# Fitting an antibody to a cold-shock domain

How does an antibody grip a patch where aromatic rings sit among polar amides and positive charges? Rings offer greasy surface to cover, while their polar neighbours need partners if they are to give up water. This site, on a cold-shock DNA-binding domain protein from the Terrabacteria group, poses both problems at once. The structures and binding outcomes described here are computed predictions, not assay results.

Target sequence: MGRQNGTIKWYNFNKGYGFITREDETEIFVSYRSIEGNGYADLREGQKVSFDVETGQKGLEAVRVRVLD

Starting antibody Fv: VH: QVQLVQSGSELKKPGASVKVSCKASGYTFTDYAINWVRQAPGQGLEWMGWILVDLGKPTYAQGFTGRFVFSLDTSVSTAYLQISSLKAEDTAVYYCARGPKLDSMDDSPEAQKIVWGQGTTVTVSS VL: DIQMTQSPSTLSASVGDRVTITCRASQSVGDELAWYQQKPGKAPKLLIYKASNLQSGVPSRFSGSGSGTEFTLTISSLQPDDFATYYCQQLHSLPFTFGQGTKLEIK

The predicted pose of the binder on its target:
């Protein structure tokens, strides 16, 4: 899978996970472990992100997630 | 049983450094964050920041980005707060606290439990 | 930063009274709010998580309610052990700010 764009549907800082709405309107899990760079503290509902997709134990998840301006 | 045990009280002169330890037990240390909280004498609780243990990645609240350093030794399940160039206004009780389990949809009271260390009093006096 | 404002700052009450402490957030925090009790010289103790869930071992006279920007902690019938300082904390957005505290004193 190539690199994708999406928007943060919600992200819970205290629990360290959330979901991204992809361009096809499907949702994908994101863990705090997969967020790169200095943008971690900028995550919020509606924030635009780019990411790769990998298969994890619970299905597809977003990895190498970067906050977009 | 989940427990955070902090190092003992410290009496320091201005300009010195202090390193407070917070030893965790009874849970998987890397599955949680460690928060640091300051309470100056007669004052309320102030969130200083946290460290994501699995990543070793600290985040500091504004006002704590200079002389305050969070670190870890995961081989002994211990978090540290180091304060350099101590000032009289650093006199406070410093708490470590474990938040809810990270990266988990477990809503049980145990996964949601917030656990505090007993606090470490740091006194800075000329 | 989300600012948390507690009211009242100090409350005098008698054993047996029903008391309510409020906490207001400057922005919505959903249900990500905790309440703590702190006695002098002791660490804070978690009472309520996610606005309304009672932590195990906490007496049922304590309850929490609210969502968004307005939250309450209620003690239905004060006991001598309840005279303490109470803090709310939002856990929605970094930094995870506390309210300034409410000191509950014996009248």
């Amino acid at each position: 899978m190539g690199r994708q764009n999406g928007t943060i549907k919600w992200y819970n800082f205290n629990k360290g996970y959330g979901f991204i709405t992809r361009e096809d309107e499907t949702e994908i899990f994101v863990s705090y472990r997969s967020i790169e760079g200095n943008g971690y503290a900028d995550l919020r509902e509606g924030q635009k992100v780019s990411f790769d997709v990998e298969t994890g134990q619970k299905g597809l998840e977003a990895v190498r997630v970067r906050v977009l301006d | 049983q989940v427990q955070l045990v902090q190092s003992g009280s410290e009496l320091k002169k201005p300009g010195a450094s202090v390193k407070v330890s917070c030893k965790a037990s009874g849970y998987t240390f890397t599955d949680y964050a460690i928060n640091w909280v300051r309470q100056a004498p007669g004052q309320g609780l102030e969130w200083m920041g946290w460290i994501l243990v699995d990543l070793g990645k600290p985040t500091y609240a504004q006002g704590f980005t200079g002389r305050f350093v969070f670190s870890l030794d995961t081989s002994v399940s211990t978090a540290y707060l180091q304060i350099s160039s101590l000032k009289a206004e650093d006199t406070a009780v410093y708490y470590c606290a474990r938040g809810p389990k990270l990266d988990s949809m477990d809503d049980s009271p145990e996964a949601q439990k917030i656990v505090w260390g007993q606090g470490t009093t740091v006194t800075v006096s000329s | 930063d989300i600012q948390m404002t507690q009211s009242p700052s100090t409350l005098s009450a008698s054993v047996g009274d029903r008391v309510t402490i409020t906490c207001r957030a400057s922005q919505s925090v959903g249900d990500e709010l905790a309440w703590y009790q702190q006695k002098p010289g002791k660490a804070p103790k978690l009472l309520i998580y996610k606005a309304s869930n009672l932590q195990s071992g906490v007496p049922s006279r304590f309850s929490g309610s609210g969502s968004g920007t307005e939250f309450t902690l209620t003690i239905s019938s004060l006991q001598p052990d309840d005279f303490a300082t109470y803090y709310c904390q939002q856990l929605h957005s970094l930094p995870f700010t506390f309210g300034q505290g409410t000191k509950l004193e014996i009248k």

Binder residues carry H: for the heavy chain or L: for the light chain, and unprefixed residues belong to the target. Numbering is sequential along each chain. Each step makes substitutions in the best design so far, called the parent.

## Step 1

H:D54E + H:L102W lengthens an acid in CDR-H2 and enlarges a hydrophobic residue in CDR-H3. H:Asp54 forms a salt bridge with Arg33, and H:Leu102 rests against Lys15 and Tyr32. Might this variant be expected to bind more poorly?

Yes, much poorer binding is expected, and the parent stays. No reliable bound arrangement emerges. The longer acid could misplace its charge or the indole could crowd its neighbours, but the two cannot be separated.

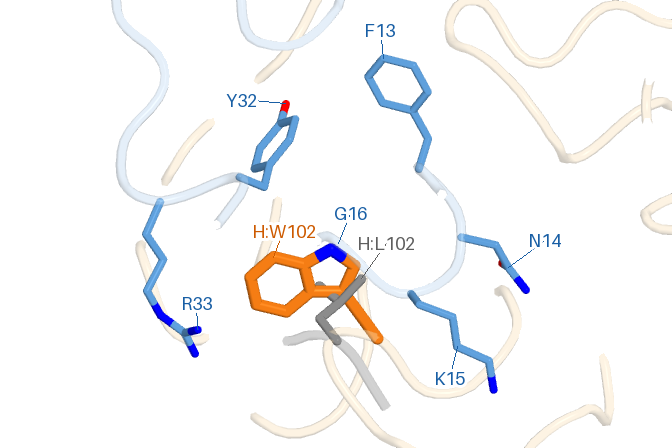
H:L102W is shown near Lys15, Tyr32 and Arg33, with the old side chain gray, the new one orange and target residues blue. Throughout, dashed lines are the polar contacts of just the one model drawn; the text follows the consensus of the predictions, so the two can differ.

## Step 2

H:K57N + H:L102W pairs the same tryptophan with a shorter, neutral residue in CDR-H2, where H:Lys57 hydrogen-bonds to the backbone of Gly37. Is the predicted effect beneficial, detrimental or neutral?

Strongly detrimental, so neither substitution is kept. The placement on the target is again uncertain. Tryptophan is common to both variants and is the natural suspect, though it is not tested alone.

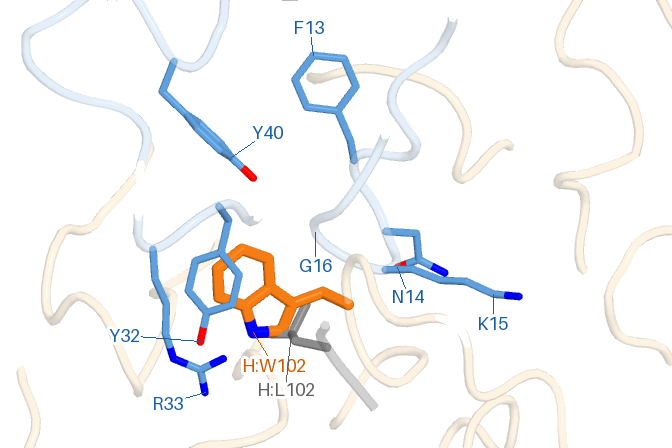
H:L102W is laid onto the earlier design's pose, near Lys15, Tyr32, Arg33 and Tyr40.

## Step 3

H:L102V shortens the leucine lying against Lys15 and Tyr32. Is it a predicted improvement over the parent?

No, it is a large step backward and is dropped. There is no trustworthy pose to inspect. Valine has less reach and branches close to the backbone, so it may fall short of Tyr32 or distort the loop.

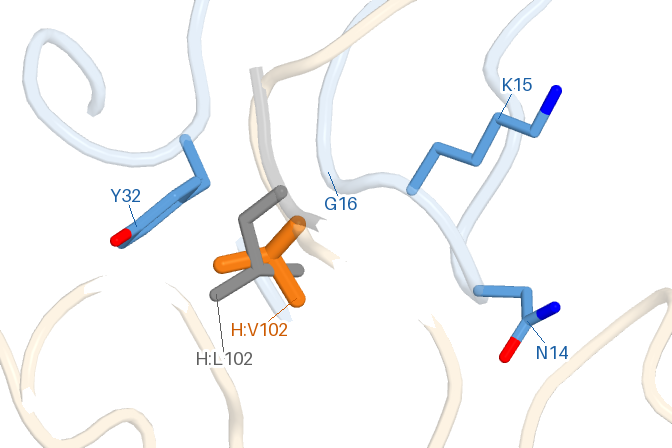
H:L102V is shown with Asn14, Lys15, Gly16 and Tyr32.

## Step 4

H:A111P + L:H92L alters both third loops. H:Ala111 has no lasting target contact, and L:His92 only grazes Phe13. Is this variant predicted to be the better binder?

Yes, and it becomes the parent. L:Leu92 packs against Asn12 and forms a backbone hydrogen bond with Phe13. H:Trp50 now meets Phe13, while L:Glu32 adds packing on Asn12 and a hydrogen bond to Asn14. H:Leu102 loses touch with Lys15.

Leucine plausibly seats the light chain more snugly against this target loop. H:Pro111 stays off the target but could stiffen CDR-H3, so the credit cannot be divided here.

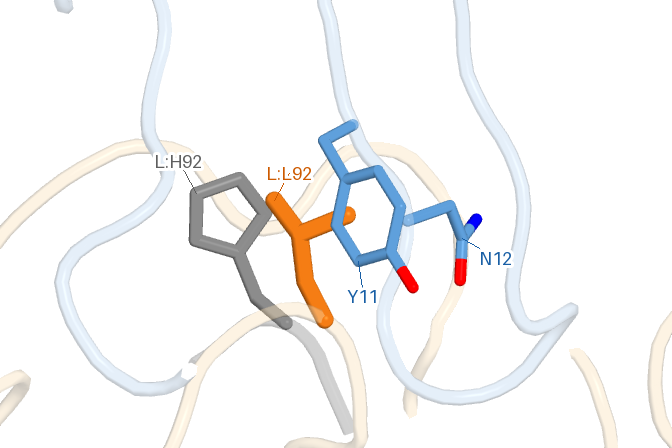
L:H92L is shown beside Tyr11 and Asn12.

## Step 5

H:L102F puts a ring in place of the leucine, which now contacts only Tyr32. With this as the only difference, would predicted binding remain the same?

Yes, about the same, and the parent keeps leucine. H:Phe102 touches Lys15 and Gly16 as well as Tyr32, with no clear benefit. The position seems to accept a hydrophobic group longer than valine and perhaps smaller than tryptophan, although those two were tried in an earlier parent.

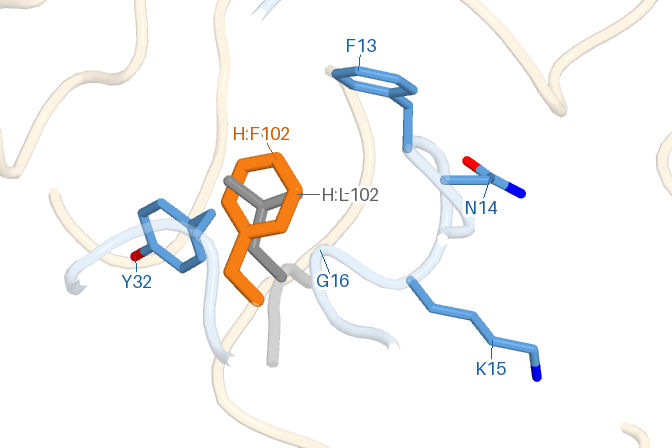
H:L102F is shown among Phe13, Asn14, Lys15, Gly16 and Tyr32.

## Step 6

H:D54V + L:L94A removes a charge and trims a CDR-L3 side chain. H:Asp54 packs and pairs with Arg33, while L:Leu94 lies against Phe13 and Ala41. Should we expect poorer binding?

Yes, far poorer, and the variant is set aside. It has no dependable pose. Valine cannot form the salt bridge and alanine covers little of a phenyl ring, so either loss could be responsible.

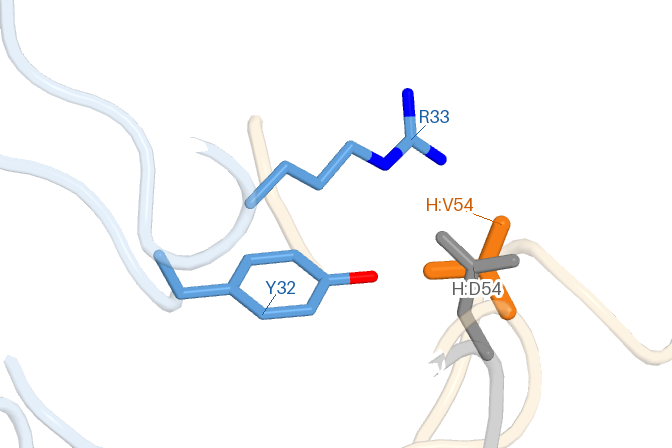
H:D54V is shown next to Tyr32 and Arg33.

## Step 7

L:E32D shortens a CDR-L1 acid by one methylene. L:Glu32 packs against Asn12 and Asn14 and hydrogen-bonds to both. Would you predict a beneficial, detrimental or neutral effect?

The prediction is detrimental, so glutamate stays. L:Asp32 keeps only the hydrogen bond to Asn12, and L:Leu92 loses its packing on that residue. Since the charge is unchanged, the likely issue is the reach needed to serve both amides.

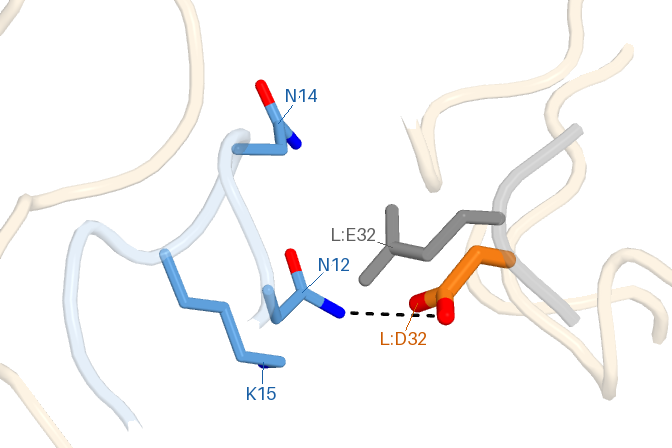
L:E32D is shown with Asn12, Asn14 and Lys15.

## Step 8

H:P100F + L:L91F places two rings around Asn14. Both H:Pro100 and L:Leu91 pack against it, and L:Leu91 also makes a backbone hydrogen bond to it. Does the pair improve on the parent's predicted binding?

No, it is a step backward and is not kept. Both rings touch Asn14, H:Phe100 also reaches Lys15, and a few contacts appear elsewhere. However, the backbone bond disappears, as does the packing of H:Trp50 on Phe13, H:Leu52 on Tyr40 and L:Glu32 on Asn12. The combined bulk may push the surrounding loops out of position.

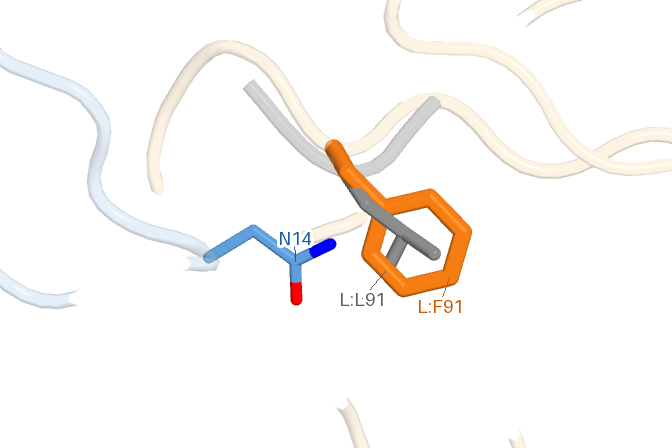
L:L91F is shown beside Asn14.

## Step 9

H:T30S + H:L52M makes two conservative swaps. H:Thr30 in CDR-H1 brushes Tyr32 and Arg33, and H:Leu52 in CDR-H2 packs against Tyr32 and Tyr40. Is the variant predicted to bind better?

No, worse, and the parent stands. H:Ser30 makes no persistent contact, H:Met52 keeps Tyr32 but loses Tyr40, and L:Glu32 loses its hydrogen bond to Asn14. Branched leucine may fit the two rings better than flexible methionine, though the serine could also contribute.

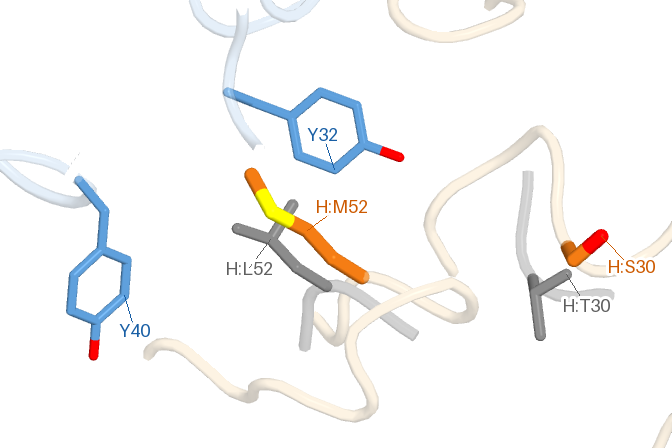
H:L52M + H:T30S is shown with Tyr32 and Tyr40.

## Step 10

L:L94E puts an acid where leucine covers Phe13 and Ala41. Would this difference alone leave predicted binding unchanged?

No, it would decrease sharply, so leucine remains. L:Glu94 gives up both contacts and merely skims Tyr40. L:Glu32 and L:Leu92 also lose contacts with the asparagines, although H:Leu102 regains Lys15. A carboxylate is costly to strip of water, which probably makes it a poor partner for this nonpolar patch.

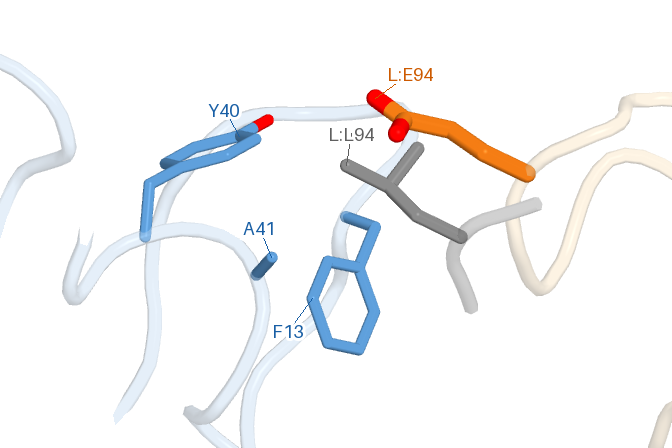
L:L94E is shown near Phe13, Tyr40 and Ala41.

## Step 11

H:K113E reverses a charge in CDR-H3, at a lysine with no sustained target contact. Might the variant be expected to bind more poorly?

No, it should bind better, and it becomes the parent. H:Glu113 makes no sustained contact either, so the contacts do not explain the result. An effect on loop shape or long-range electrostatics is possible.

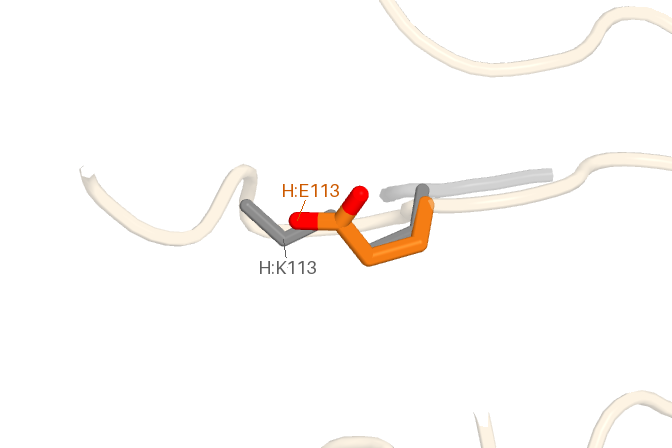
H:K113E is shown with no target residue near enough to be drawn.

## Step 12

L:K50D + L:L91V reverses another charge and shortens a leucine. L:Lys50 in CDR-L2 sits near the like-charged Lys15, while L:Leu91 holds Asn14 through packing and a backbone hydrogen bond. Is the pair expected to be beneficial, detrimental or neutral?

Detrimental, and it is dropped. L:Asp50 forms no stable contact with the target. L:Val91 still touches Asn14, now joined by H:Trp50 and L:Phe96, but the backbone bond is gone. H:Asp54 also loses contact with Tyr32, and L:Glu32 its packing on Asn12. Any relief of repulsion may be outweighed by these losses. As in step 8, replacing L:Leu91 coincides with losing its backbone bond.

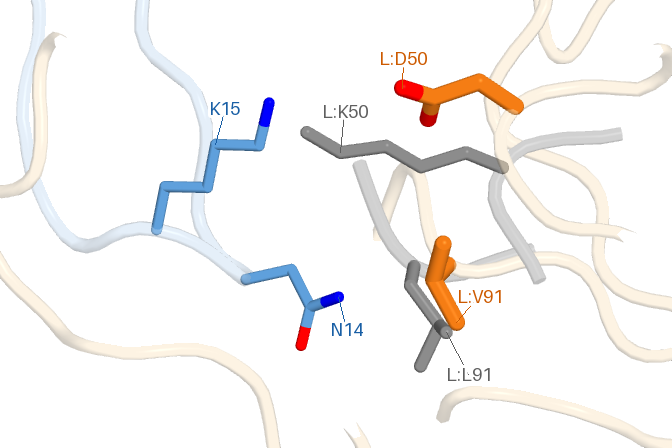
L:L91V + L:K50D is shown with Asn14 and Lys15.

## Step 13

H:D54Y exchanges an acid for an aromatic residue. In this parent, H:Asp54 forms a salt bridge with Arg33 and both packs against and hydrogen-bonds to Tyr32. Is the variant a predicted improvement?

No, it is a large step backward, and aspartate stays. H:Tyr54 packs against both residues but makes neither polar interaction, and H:Lys57 loses its packing on Tyr40. H:Asp31 picks up a salt bridge to Arg33, apparently without compensating. Together with the glutamate and valine variants, this suggests a need for a short, precisely placed acid.

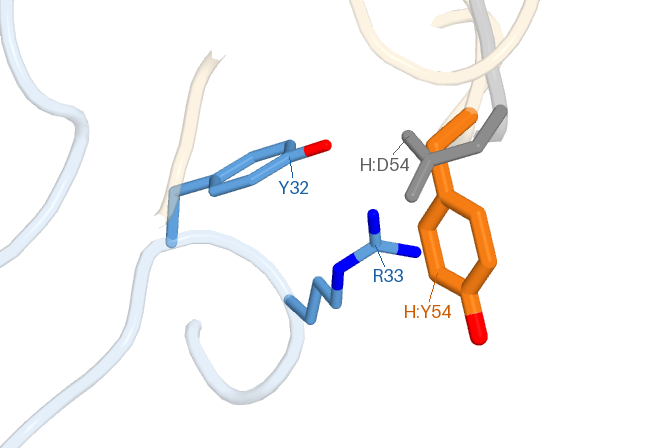
H:D54Y is shown against Tyr32 and Arg33.

## Step 14

H:L52N + H:D103Y replaces the leucine spanning Tyr32 and Tyr40, along with a CDR-H3 aspartate. H:Asp103 makes a backbone hydrogen bond with Lys15, hydrogen-bonds to Ser31, packs on Tyr32 and forms a salt bridge with Arg33. Is this predicted to be the better binder?

No, it is predicted to be far worse and is discarded. H:Asn52 keeps Tyr32 but trades packing on Tyr40 for a hydrogen bond. H:Tyr103 lies against Tyr17, Phe29, Ser31 and Tyr32, yet makes none of aspartate's polar interactions. The contact of H:Trp50 with Phe13 and the backbone bond of L:Leu91 also go. The ring may displace the loop, or position 52 may miss its hydrophobic side chain.

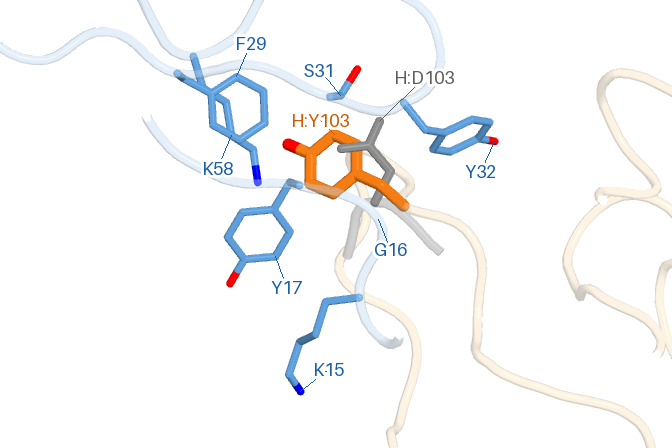
H:D103Y is shown among Lys15, Tyr17, Phe29, Ser31 and Tyr32.

## Step 15

H:D103L + L:S93V makes two polar positions hydrophobic. H:Asp103 engages Lys15, Ser31, Tyr32 and Arg33, while L:Ser93 has only a glancing contact with Phe13. With just these differences, would predicted binding remain the same?

No, it would increase, and this variant becomes the parent. H:Leu103 gives up the salt bridge and the hydrogen bond to Ser31, but keeps the backbone bond with Lys15 and packs against Tyr17, Ser31 and Tyr32. L:Val93 packs on Arg44, L:Leu94 gains a backbone hydrogen bond to that arginine, and H:Leu55 packs on Arg33.

Leucine may suit these aromatic surroundings while, unlike tyrosine, preserving the backbone pairing. Valine extends the interface, so either substitution could supply the gain.

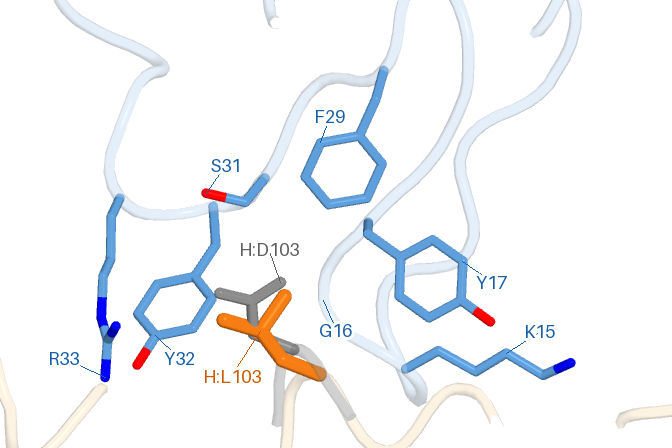
H:D103L is shown among Lys15, Tyr17, Phe29, Ser31, Tyr32 and Arg33.

## Step 16

L:L92H + L:V93S restores two starting residues. L:Leu92 packs on Asn12 and pairs with the backbone of Phe13, and L:Val93 rests on Arg44. Is poorer binding to be expected?

Yes, and the parent is retained. Both restored residues only skim Phe13, and L:Glu32 loses its packing on Asn12. Several other contacts shift, including a move of H:Leu103 from Ser31 to Arg33. The hydrophobic pair therefore appears useful, though the share of each is unresolved.

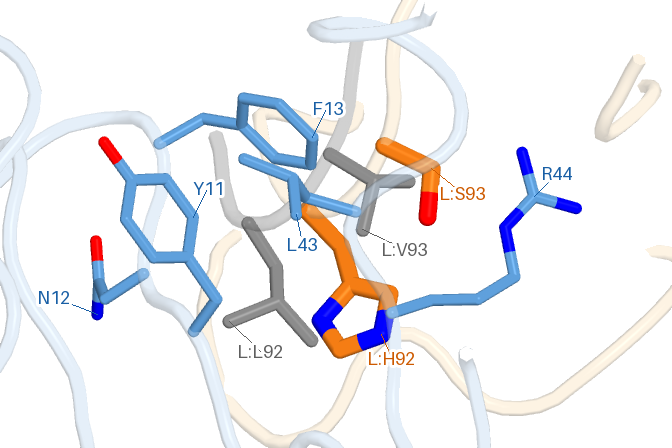
L:L92H + L:V93S is shown with Tyr11, Asn12, Phe13, Leu43 and Arg44.

## Step 17

L:L92Q puts a polar amide in place of the leucine that meets Asn12 and the Phe13 backbone. Is its predicted effect beneficial, detrimental or neutral?

Strongly detrimental, so leucine stays. L:Gln92 makes only marginal contact with Phe13, and L:Glu32 stops packing against both asparagines. New packing by H:Leu103 on Arg33 and L:Leu94 on Tyr40 does not appear to compensate. This single substitution supports the inference that leucine at 92, unlike histidine or glutamine, helps seat the neighbouring light-chain contacts.

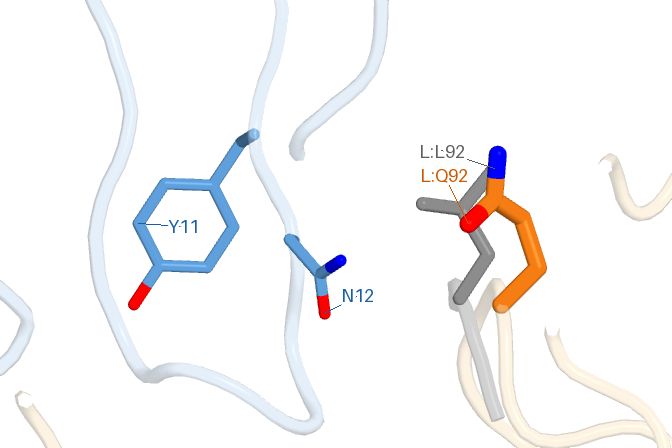
L:L92Q is shown beside Tyr11 and Asn12.

## What the target wants from a binder

The best design overall comes from step 15 and carries H:D103L + H:A111P + H:K113E + L:H92L + L:S93V. It is predicted to bind far better than the starting antibody, and its interface is modelled with confidence.

Final sequence: VH: QVQLVQSGSELKKPGASVKVSCKASGYTFTDYAINWVRQAPGQGLEWMGWILVDLGKPTYAQGFTGRFVFSLDTSVSTAYLQISSLKAEDTAVYYCARGPKLLSMDDSPEPQEIVWGQGTTVTVSS VL: DIQMTQSPSTLSASVGDRVTITCRASQSVGDELAWYQQKPGKAPKLLIYKASNLQSGVPSRFSGSGSGTEFTLTISSLQPDDFATYYCQQLLVLPFTFGQGTKLEIK

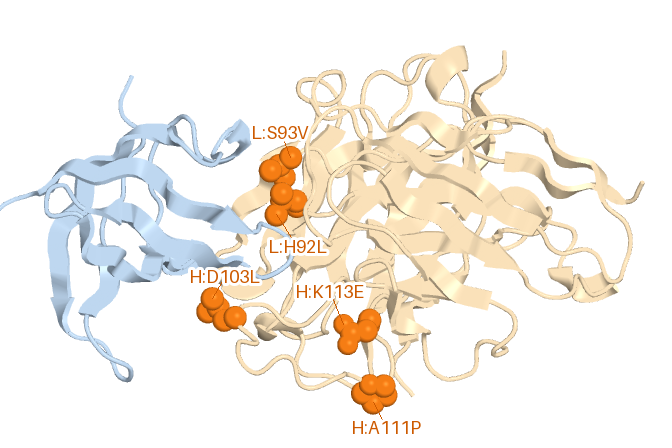
The final complex shows the target in pale blue, the binder in pale orange and the side chains that differ from the start as orange spheres.

The predictions favor hydrophobic cover for the exposed rings. L:Leu94, L:Phe96 and H:Trp50 surround Phe13. H:Leu52 spans Tyr32 and Tyr40, and H:Leu102, H:Leu103 and H:Met105 together cover Tyr32, Tyr17 and Phe29. Phenylalanine appears equally acceptable at H:102. L:Leu92 has direct support from a single substitution, whereas H:Leu103 and L:Val93 are favored as a pair.

They also favor polar groups with the proper reach: a short acid at H:54 for Arg33 and a longer one at L:32 for Asn12 and Asn14. Backbone hydrogen bonds from L:Leu92, L:Leu91 and H:Leu103 hold the target loop from Phe13 to Lys15. Away from the interface, glutamate is preferred to lysine at H:113 for reasons the contacts do not reveal.

The predictions argue against an acid at L:94, glutamine at L:92, valine at H:102, aspartate at L:32 and tyrosine at H:54. Tryptophan at H:102 and aromatic rings at H:100, H:103 or L:91 also look risky, though each is tried only alongside another substitution. On this surface, added packing seems to help most when the backbone hydrogen bonds stay in place.